# Pairing a minibinder with a strand of UPF0102 protein E6P97_01720

The surface in play is a β-strand near the target's C-terminus, together with the helices and loops beside it. The target is UPF0102 protein E6P97_01720, from bacterial candidate phyla, and the sequence may cover just one domain.

Target: MSAIKTNHQAGHDAERQAAHWLKAQKFKIIELNWKTRRCEIDIIASRQRVLYFIEVKSRQRAAWGSGLDYITPKKRSQMRYAAETWLSEHDWAQDVRLAAVAVDGDEFTFVELVD

Starting binder, 94 residues: ERYVIRITVPRAPEEAVERAKRAIEEWARERFGPEGAKVRVRVRYRYDDDDGGDGDDEPRYVTITVEVDNINSEQVQELVAKMPELTRIFLNAQ

Co-folded model of the target and the binder:
């Protein structure tokens, strides 16, 4: 009877879709749902010698209906902290970027911050 | 700050893609240009291989890339929300 997905289920579906799409876009997936006690990253992937720390967002409003916060200052700080944590445990000597993937049914939008 | 936003869609008529490109350019320049933002929109047609597109080959994908300088995170959120809307309007018009 319920037509509304939980936040947890909707997040899992969108992350699976995003990872599949990223592979089709020639990304190599390095981590899925990487977590520590203080931070998490939905997807870590590389392409063309750039490492991406990626937040996944679903645009399906029927699930949870609130606004999307792509790369807000607060989210960027959280992602930067997580990225620095991951990098402290791994050797990566090439470019690093923060990004988001928005999933809306079969449509995908990839947003990256380029400094 | 500089942001790059890419929407990749499967094969679409070239004319529809050009209309979407112009719509995104015009909207973004009207919305952010007075505040100093610089907007560039590019279209890339992707083929499966380097076959040159002879005969009846069509592009497999179209990627619309928007690069915007001198915007903040709130402005990029607005652009990311609007860009798929504009793309759908013009690419779904057949």
């Amino acid at each position: 009877m319920s037509a509304i997905k939980t936040n947890h289920q909707a997040g899992h579906d969108a992350e699976r879709q995003a990872a599949h799409w990223l592979k089709a876009q020639k990304f190599k997936i390095i981590e899925l749902n990487w977590k520590t006690r203080r931070c998490e990253i939905d997807i870590i992937a590389s392409r063309q010698r750039v490492l991406y720390f990626i937040e996944v967002k679903s645009r399906q409003r029927a699930a949870w209906g609130s606004g999307l916060d792509y790369i807000t200052p607060k989210k960027r700080s959280q992602m930067r902290y997580a990225a620095e944590t991951w990098l402290s445990e791994h050797d990566w000597a090439q470019d690093v970027r923060l990004a988001a993937v928005a999933v809306d049914g079969d449509e995908f939008t990839f947003v990256e911050l380029v400094d | 700050e500089r942001y790059v936003i890419r929407i990749t869609v499967p094969r679409a008529p070239e004319e529809a893609v050009e209309r979407a490109k112009r719509a995104i350019e015009e909207w973004a320049r009207e919305r952010f240009g007075p505040e100093g933002a610089k907007v560039r929109v590019r279209v890339r047609y992707r083929y499966d291989d380097d076959d040159g597109g002879d005969g009846d080959d069509e592009p497999r994908y179209v990627t619309i890339t928007v690069e915007v300088d001198n915007i903040n995170s709130e402005q990029v959120q607005e652009l990311v929300a609007k860009m798929p809307e504009l793309t759908r309007i013009f690419l779904n018009a057949q």

The binder lays its first strand along target residues T109 to V114, while its second helix rests nearby. All structures and outcomes here are predictions, untested by experiment. Each round applies its swaps to the best design so far and is judged against it.

## Round 1: I5Y and Q77A

Problem: What happens with I5Y in the binder's first strand and Q77A in its second helix?

Solution: The pair underperforms in silico and is dropped. Binder I5 rested on target V111, and binder Q77 on target D69, but the variant cannot be placed reliably. Tyrosine may crowd the site, or alanine may leave a gap.

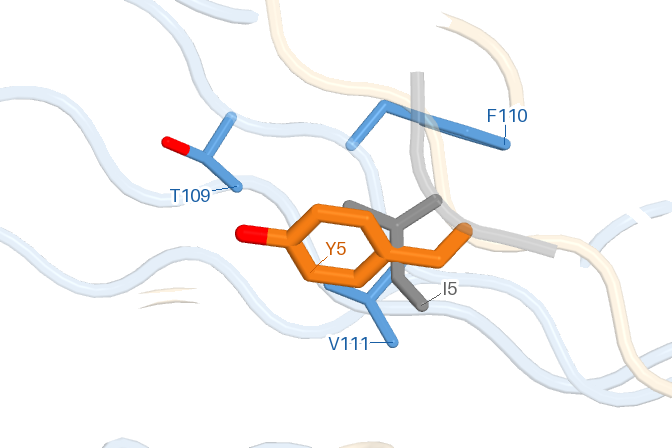
I5Y near target T109, F110 and V111, with the old side chain gray, the new one orange and target residues blue. The close-ups each come from a single predicted structure, whose polar contacts are dashed; only those that persist from model to model count as bonds in the text.

## Round 2: V4P

Problem: How does the first strand take V4P?

Solution: The modelled interface deteriorates, so valine stays. It shared a backbone hydrogen bond with target E112 and touched target V114. Proline lacks an amide hydrogen and fits poorly within β-strands, which probably explains why no dependable binding mode emerges.

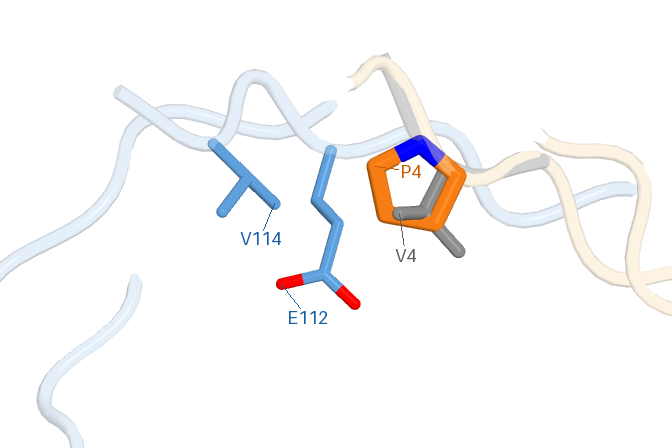
V4P laid onto the earlier design's pose, beside target E112 and V114.

## Round 3: V4I and V80I

Problem: What comes of two slightly larger side chains, V4I in the first strand and V80I in the second helix?

Solution: The prediction is about level, and neither swap is kept. Binder I4 retains the backbone bond to target E112 and leans on that residue instead of V114. Binder I80 still meets target V111 and also reaches Y70. The extra bulk seems tolerated, with no net benefit.

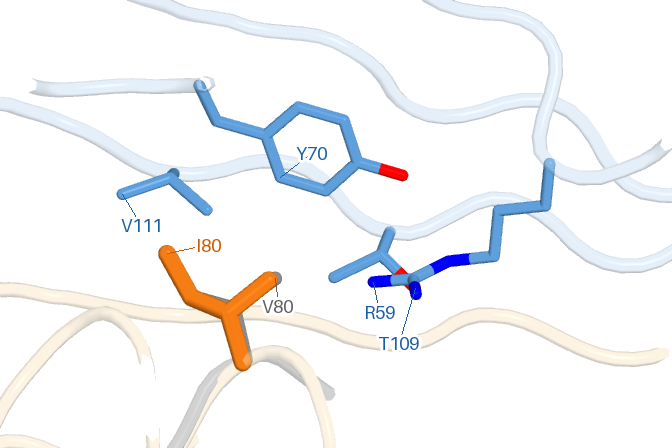
V80I among target R59, Y70, T109 and V111.

## Round 4: R2P

Problem: What does R2P do near the start of the first strand?

Solution: It comes out behind in the prediction and is discarded. Binder R2 lay against target V114 and bonded to it backbone to backbone. With proline, the binder's placement becomes uncertain, suggesting that strand pairing matters even this near the end.

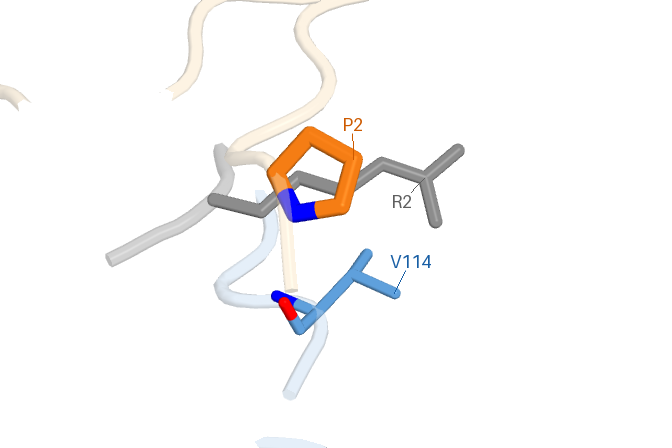
R2P overlaid on the earlier design's pose, next to target V114.

## Round 5: Y3D and Q77W

Problem: How does the design fare with Y3D in the first strand and Q77W in the second helix?

Solution: It is inferior by the score, and both swaps are left behind. Binder Y3 covered target L113 and hydrogen-bonded to target R76, while binder Q77 touched target D69. The variant yields no trustworthy complex. Aspartate is a poor partner for leucine and tryptophan needs room, so either could be responsible.

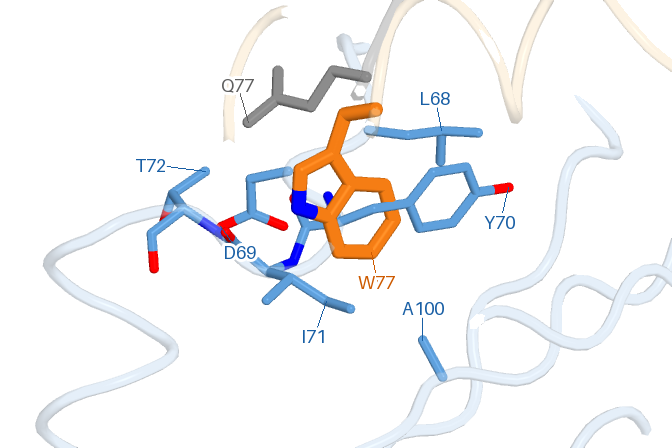
Q77W placed on the earlier design's pose, near target L68 through T72 and A100.

## Round 6: R6H

Problem: What follows from R6H, midway along the first strand?

Solution: The modelled interface improves, and R6H is carried forward. Arginine formed a salt bridge with target E112 but sat close to the positive charge of target R47. Histidine keeps the backbone bond to target F110, settles against that residue and hydrogen-bonds to E112. Being mostly neutral, it plausibly relieves the repulsion while remaining a polar partner.

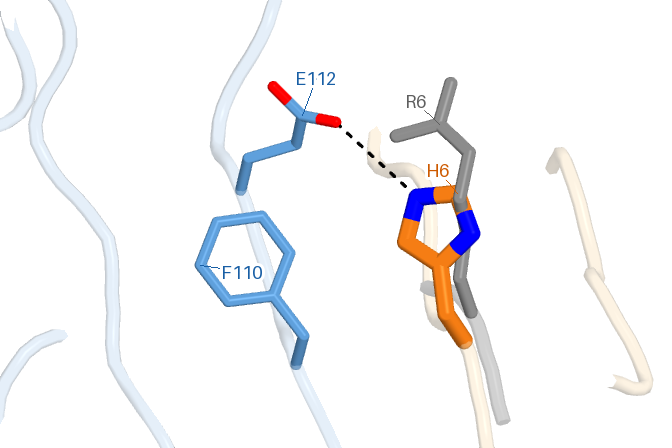
R6H beside target F110 and E112.

## Round 7: V4I and R42Y

Problem: What if V4I is paired with R42Y in the binder's second strand?

Solution: This variant outperforms in silico by a wide margin, and both swaps stay. The contacts do not explain why. Binder I4, like the valine before it, bonds to the backbone of target E112 and touches E112 and V114. Binder position 42 has no lasting target contact as either residue. V4I also appeared in the level result of round 3, but in different company, so neither swap can take the credit.

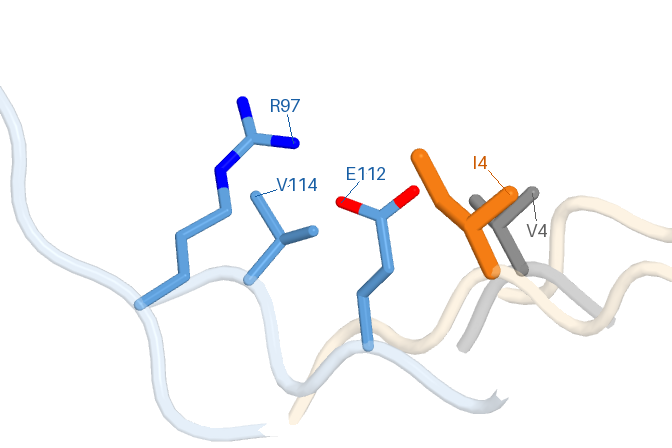
V4I with target R97, E112 and V114.

## Round 8: R2Y and Y61D

Problem: What is the effect of R2Y in the first strand together with Y61D in the third?

Solution: The pair is expected to enhance affinity and joins the best design so far. Binder Y2 preserves the backbone bond and packing with target V114, a natural partner for an aromatic ring. Binder D61 hydrogen-bonds to target Q25, where tyrosine made no consistent contact. Meanwhile, binder S73, V76 and Q77 gather on target I71, and binder V80 leaves target Y70. Either swap could underlie the gain.

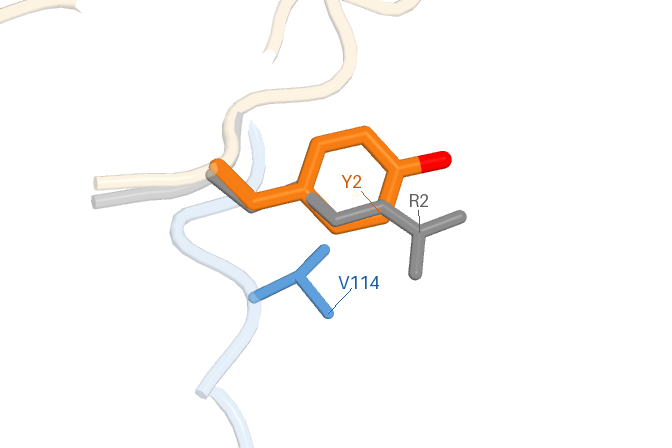
R2Y next to target V114.

## Round 9: T63Q and Q77Y

Problem: Where do T63Q in the third strand and Q77Y in the second helix lead?

Solution: The design falls far behind in the prediction and is set aside. Binder Q63 only grazes target Q25, while binder position 77 trades target I71 for Y70. Binder R46 gains a hydrogen bond to target Q25, and binder V80 reaches target T109. However, binder I7 and V9 let go of target E107, and binder T8 loses its backbone bond to target F108. That end of the strand appears to loosen, though either swap might cause it.

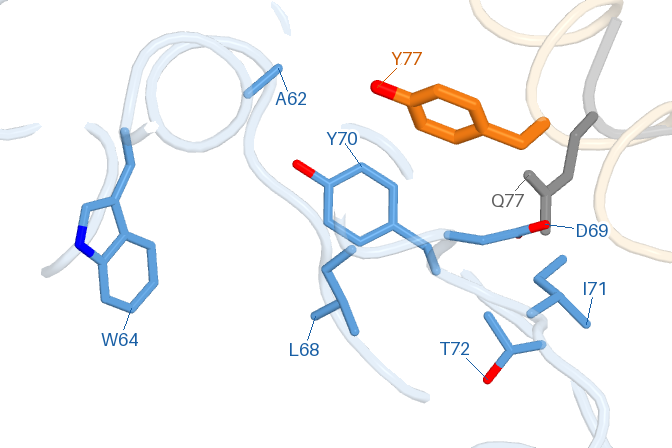
Q77Y near target A62, W64 and L68 through T72.

## Round 10: Y2R and R46A

Problem: What happens when Y2R restores the first strand's arginine and R46A shortens a side chain in the second?

Solution: The modelled interface deteriorates sharply, so neither is adopted. Binder R2 makes the same kinds of contact with target V114 as tyrosine did. Alanine at binder position 46 loses the arginine's hold on target A24. That loss is a plausible cause, but the reversal at position 2 may contribute.

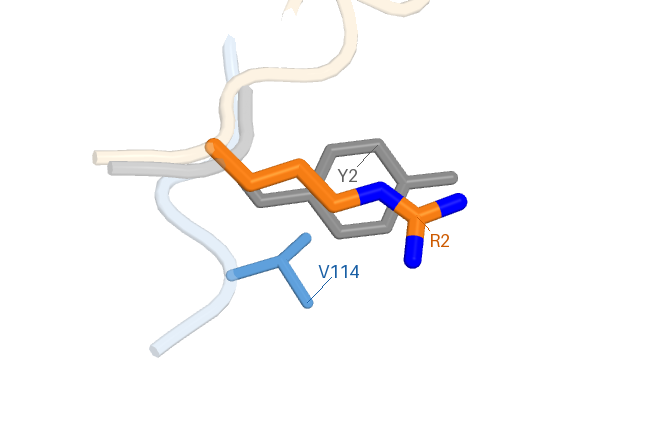
Y2R alongside target V114.

## Round 11: Q77W

Problem: How does Q77W behave alone in the second helix?

Solution: It underperforms in silico, and glutamine remains. Binder Q77 touched target I71, whereas tryptophan spreads across target K57, Y70, I71, A100 and V111. Elsewhere, binder I7 loses target E107, binder T8 loses both target W21 and its backbone bond to F108, and binder R46 nears the like charge of target K26. The large ring seems to win local contact at the strand's expense.

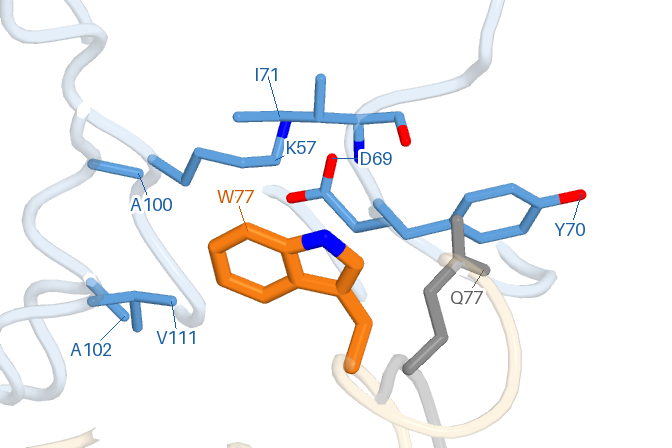
Q77W amid target K57, D69, Y70, I71, A100, A102 and V111.

## Round 12: Q77N

Problem: And what of Q77N, a shorter amide at the same position?

Solution: This swap is expected to reduce affinity and is not retained. Asparagine touches target D69 and hydrogen-bonds to the backbone of target Y70 and I71. Yet binder S73 and V76 part from I71, and binder V80 exchanges target L68 for Y70. The new bonds apparently fail to repay the lost packing.

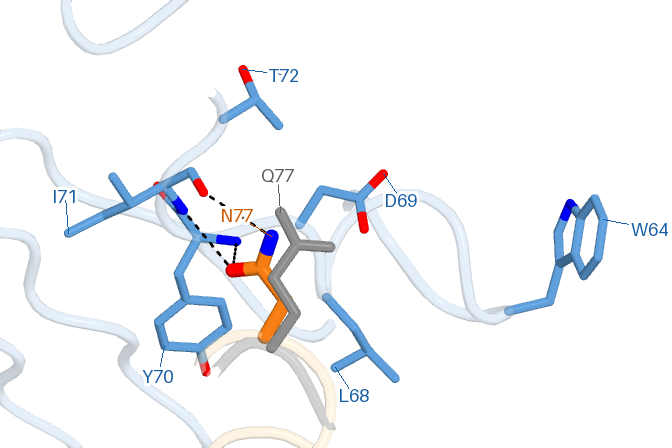
Q77N near target W64 and L68 through T72.

## Round 13: I5P and D49E

Problem: What results from I5P in the first strand and D49E in a binder loop?

Solution: The variant is far inferior by the score and is dropped, with no convincing bound arrangement. Binder I5 had covered target V111, and binder D49 had a salt bridge with target K26. Glutamate keeps the charge, so a proline-distorted strand is the likelier cause, though it is not tested alone.

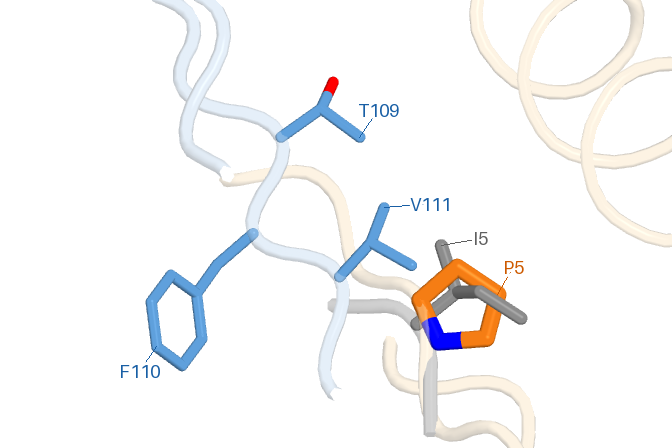
I5P superimposed on the earlier design's pose, by target T109, F110 and V111.

## Round 14: Y3F

Problem: Does Y3F, which removes a hydroxyl from the first strand, make a difference?

Solution: The modelled interface holds about steady, and tyrosine is kept. Both rings rest on target L113, and binder S73 picks up a hydrogen bond to target R76. The tyrosine's own early bond to R76 is already absent from the best design so far, so the hydroxyl looks dispensable.

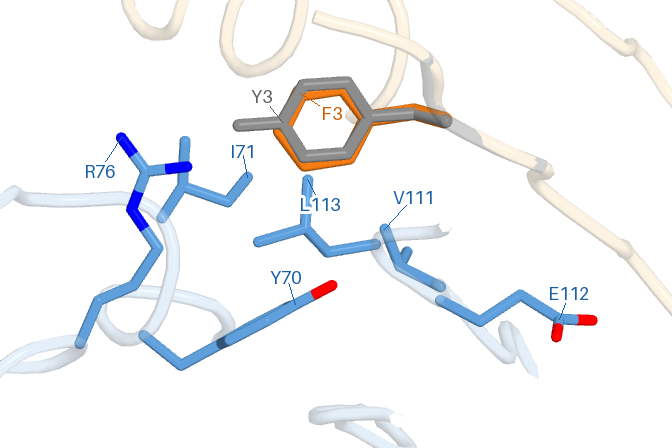
Y3F with target Y70, I71, R76, V111, E112 and L113.

## Round 15: I4L

Problem: How does I4L, a change of branching in the first strand, compare?

Solution: Leucine comes out behind in the prediction, so isoleucine stays. Both bond to the backbone of target E112 and touch E112 and V114, leaving the contacts no help. One possibility is that β-branched residues such as isoleucine and valine better support an extended strand.

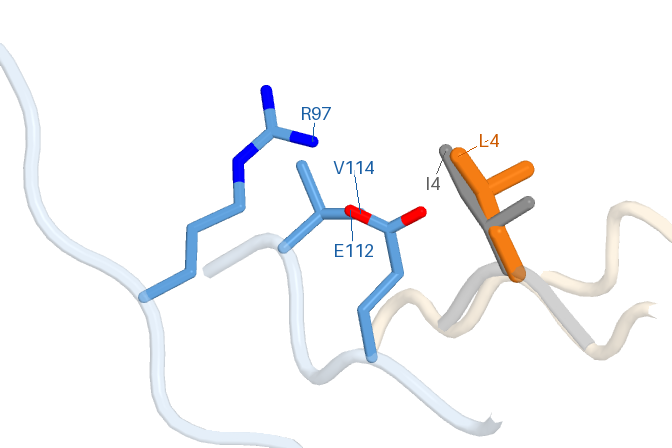
I4L beside target R97, E112 and V114.

## Round 16: E1N and Q77N

Problem: What does E1N at the binder's N-terminus do in combination with Q77N?

Solution: The pair underperforms in silico and is not taken up. Binder N1 touches target L113 and D115 but gives up the salt bridge to target R76. Binder N77 touches target I71 and bonds to its backbone, while binder S73 and V76 again lose I71 and binder V80 loses target L68. Since Q77N trails on its own, the salt bridge's worth remains unclear.

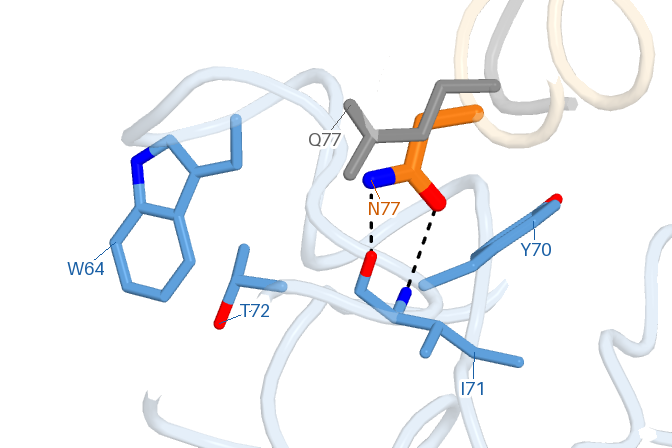
Q77N among target W64, Y70, I71 and T72.

## Round 17: R46M

Problem: What happens with R46M, a long but uncharged side chain in the second strand?

Solution: It is expected to reduce affinity greatly, and arginine stays. Binder R46 lay against target A24, while methionine merely brushes target Q25, and binder V9 loses target E107. Together with round 10, this suggests that arginine's reach or charge helps seat the binder against this target helix.

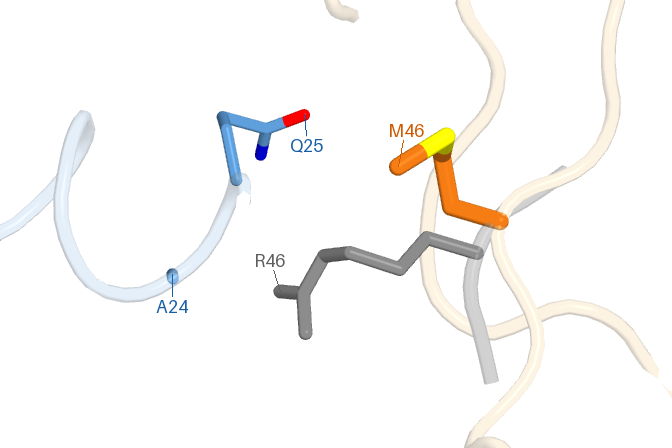
R46M near target A24 and Q25.

## What this target wants from a binder

The best design overall comes from round 8. It carries R2Y, V4I, R6H, R42Y and Y61D, has a confidently modelled interface and far outperforms the starting binder in silico.

Final binder: EYYIIHITVPRAPEEAVERAKRAIEEWARERFGPEGAKVRVYVRYRYDDDDGGDGDDEPRDVTITVEVDNINSEQVQELVAKMPELTRIFLNAQ

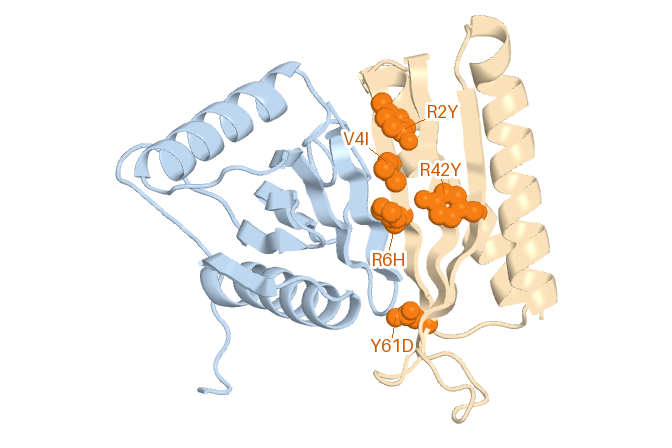
The whole final complex, with the target pale blue, the binder pale orange and side chains that differ from the start as orange spheres.

The predictions favor an unbroken first strand, with binder positions 2, 4, 6 and 8 pairing with the backbone of target V114, E112, F110 and F108. Along it, they prefer an aromatic ring at 3 over target L113, isoleucine rather than leucine at 4, and histidine rather than arginine at 6. Binder I5 supplies a hydrophobic partner for target V111.

Beyond the strand, they favor binder R46 against target A24, and a medium-sized glutamine at 77, which joins binder S73 and V76 around target I71. Binder V80 covers target L68 and V111. Binder Y2, Y42 and D61 arrive in successful pairs, so their individual value is unresolved. The final model also has salt bridges from binder E1 to target R76, binder D49 to target K26, and binder R88 to target D104 and E107, none tested alone.

The predictions argue against proline in the pairing strand, replacing binder R46, and tryptophan or asparagine at binder position 77. Extra contacts appear to be a poor trade when they loosen the strand or pull the helix off target I71.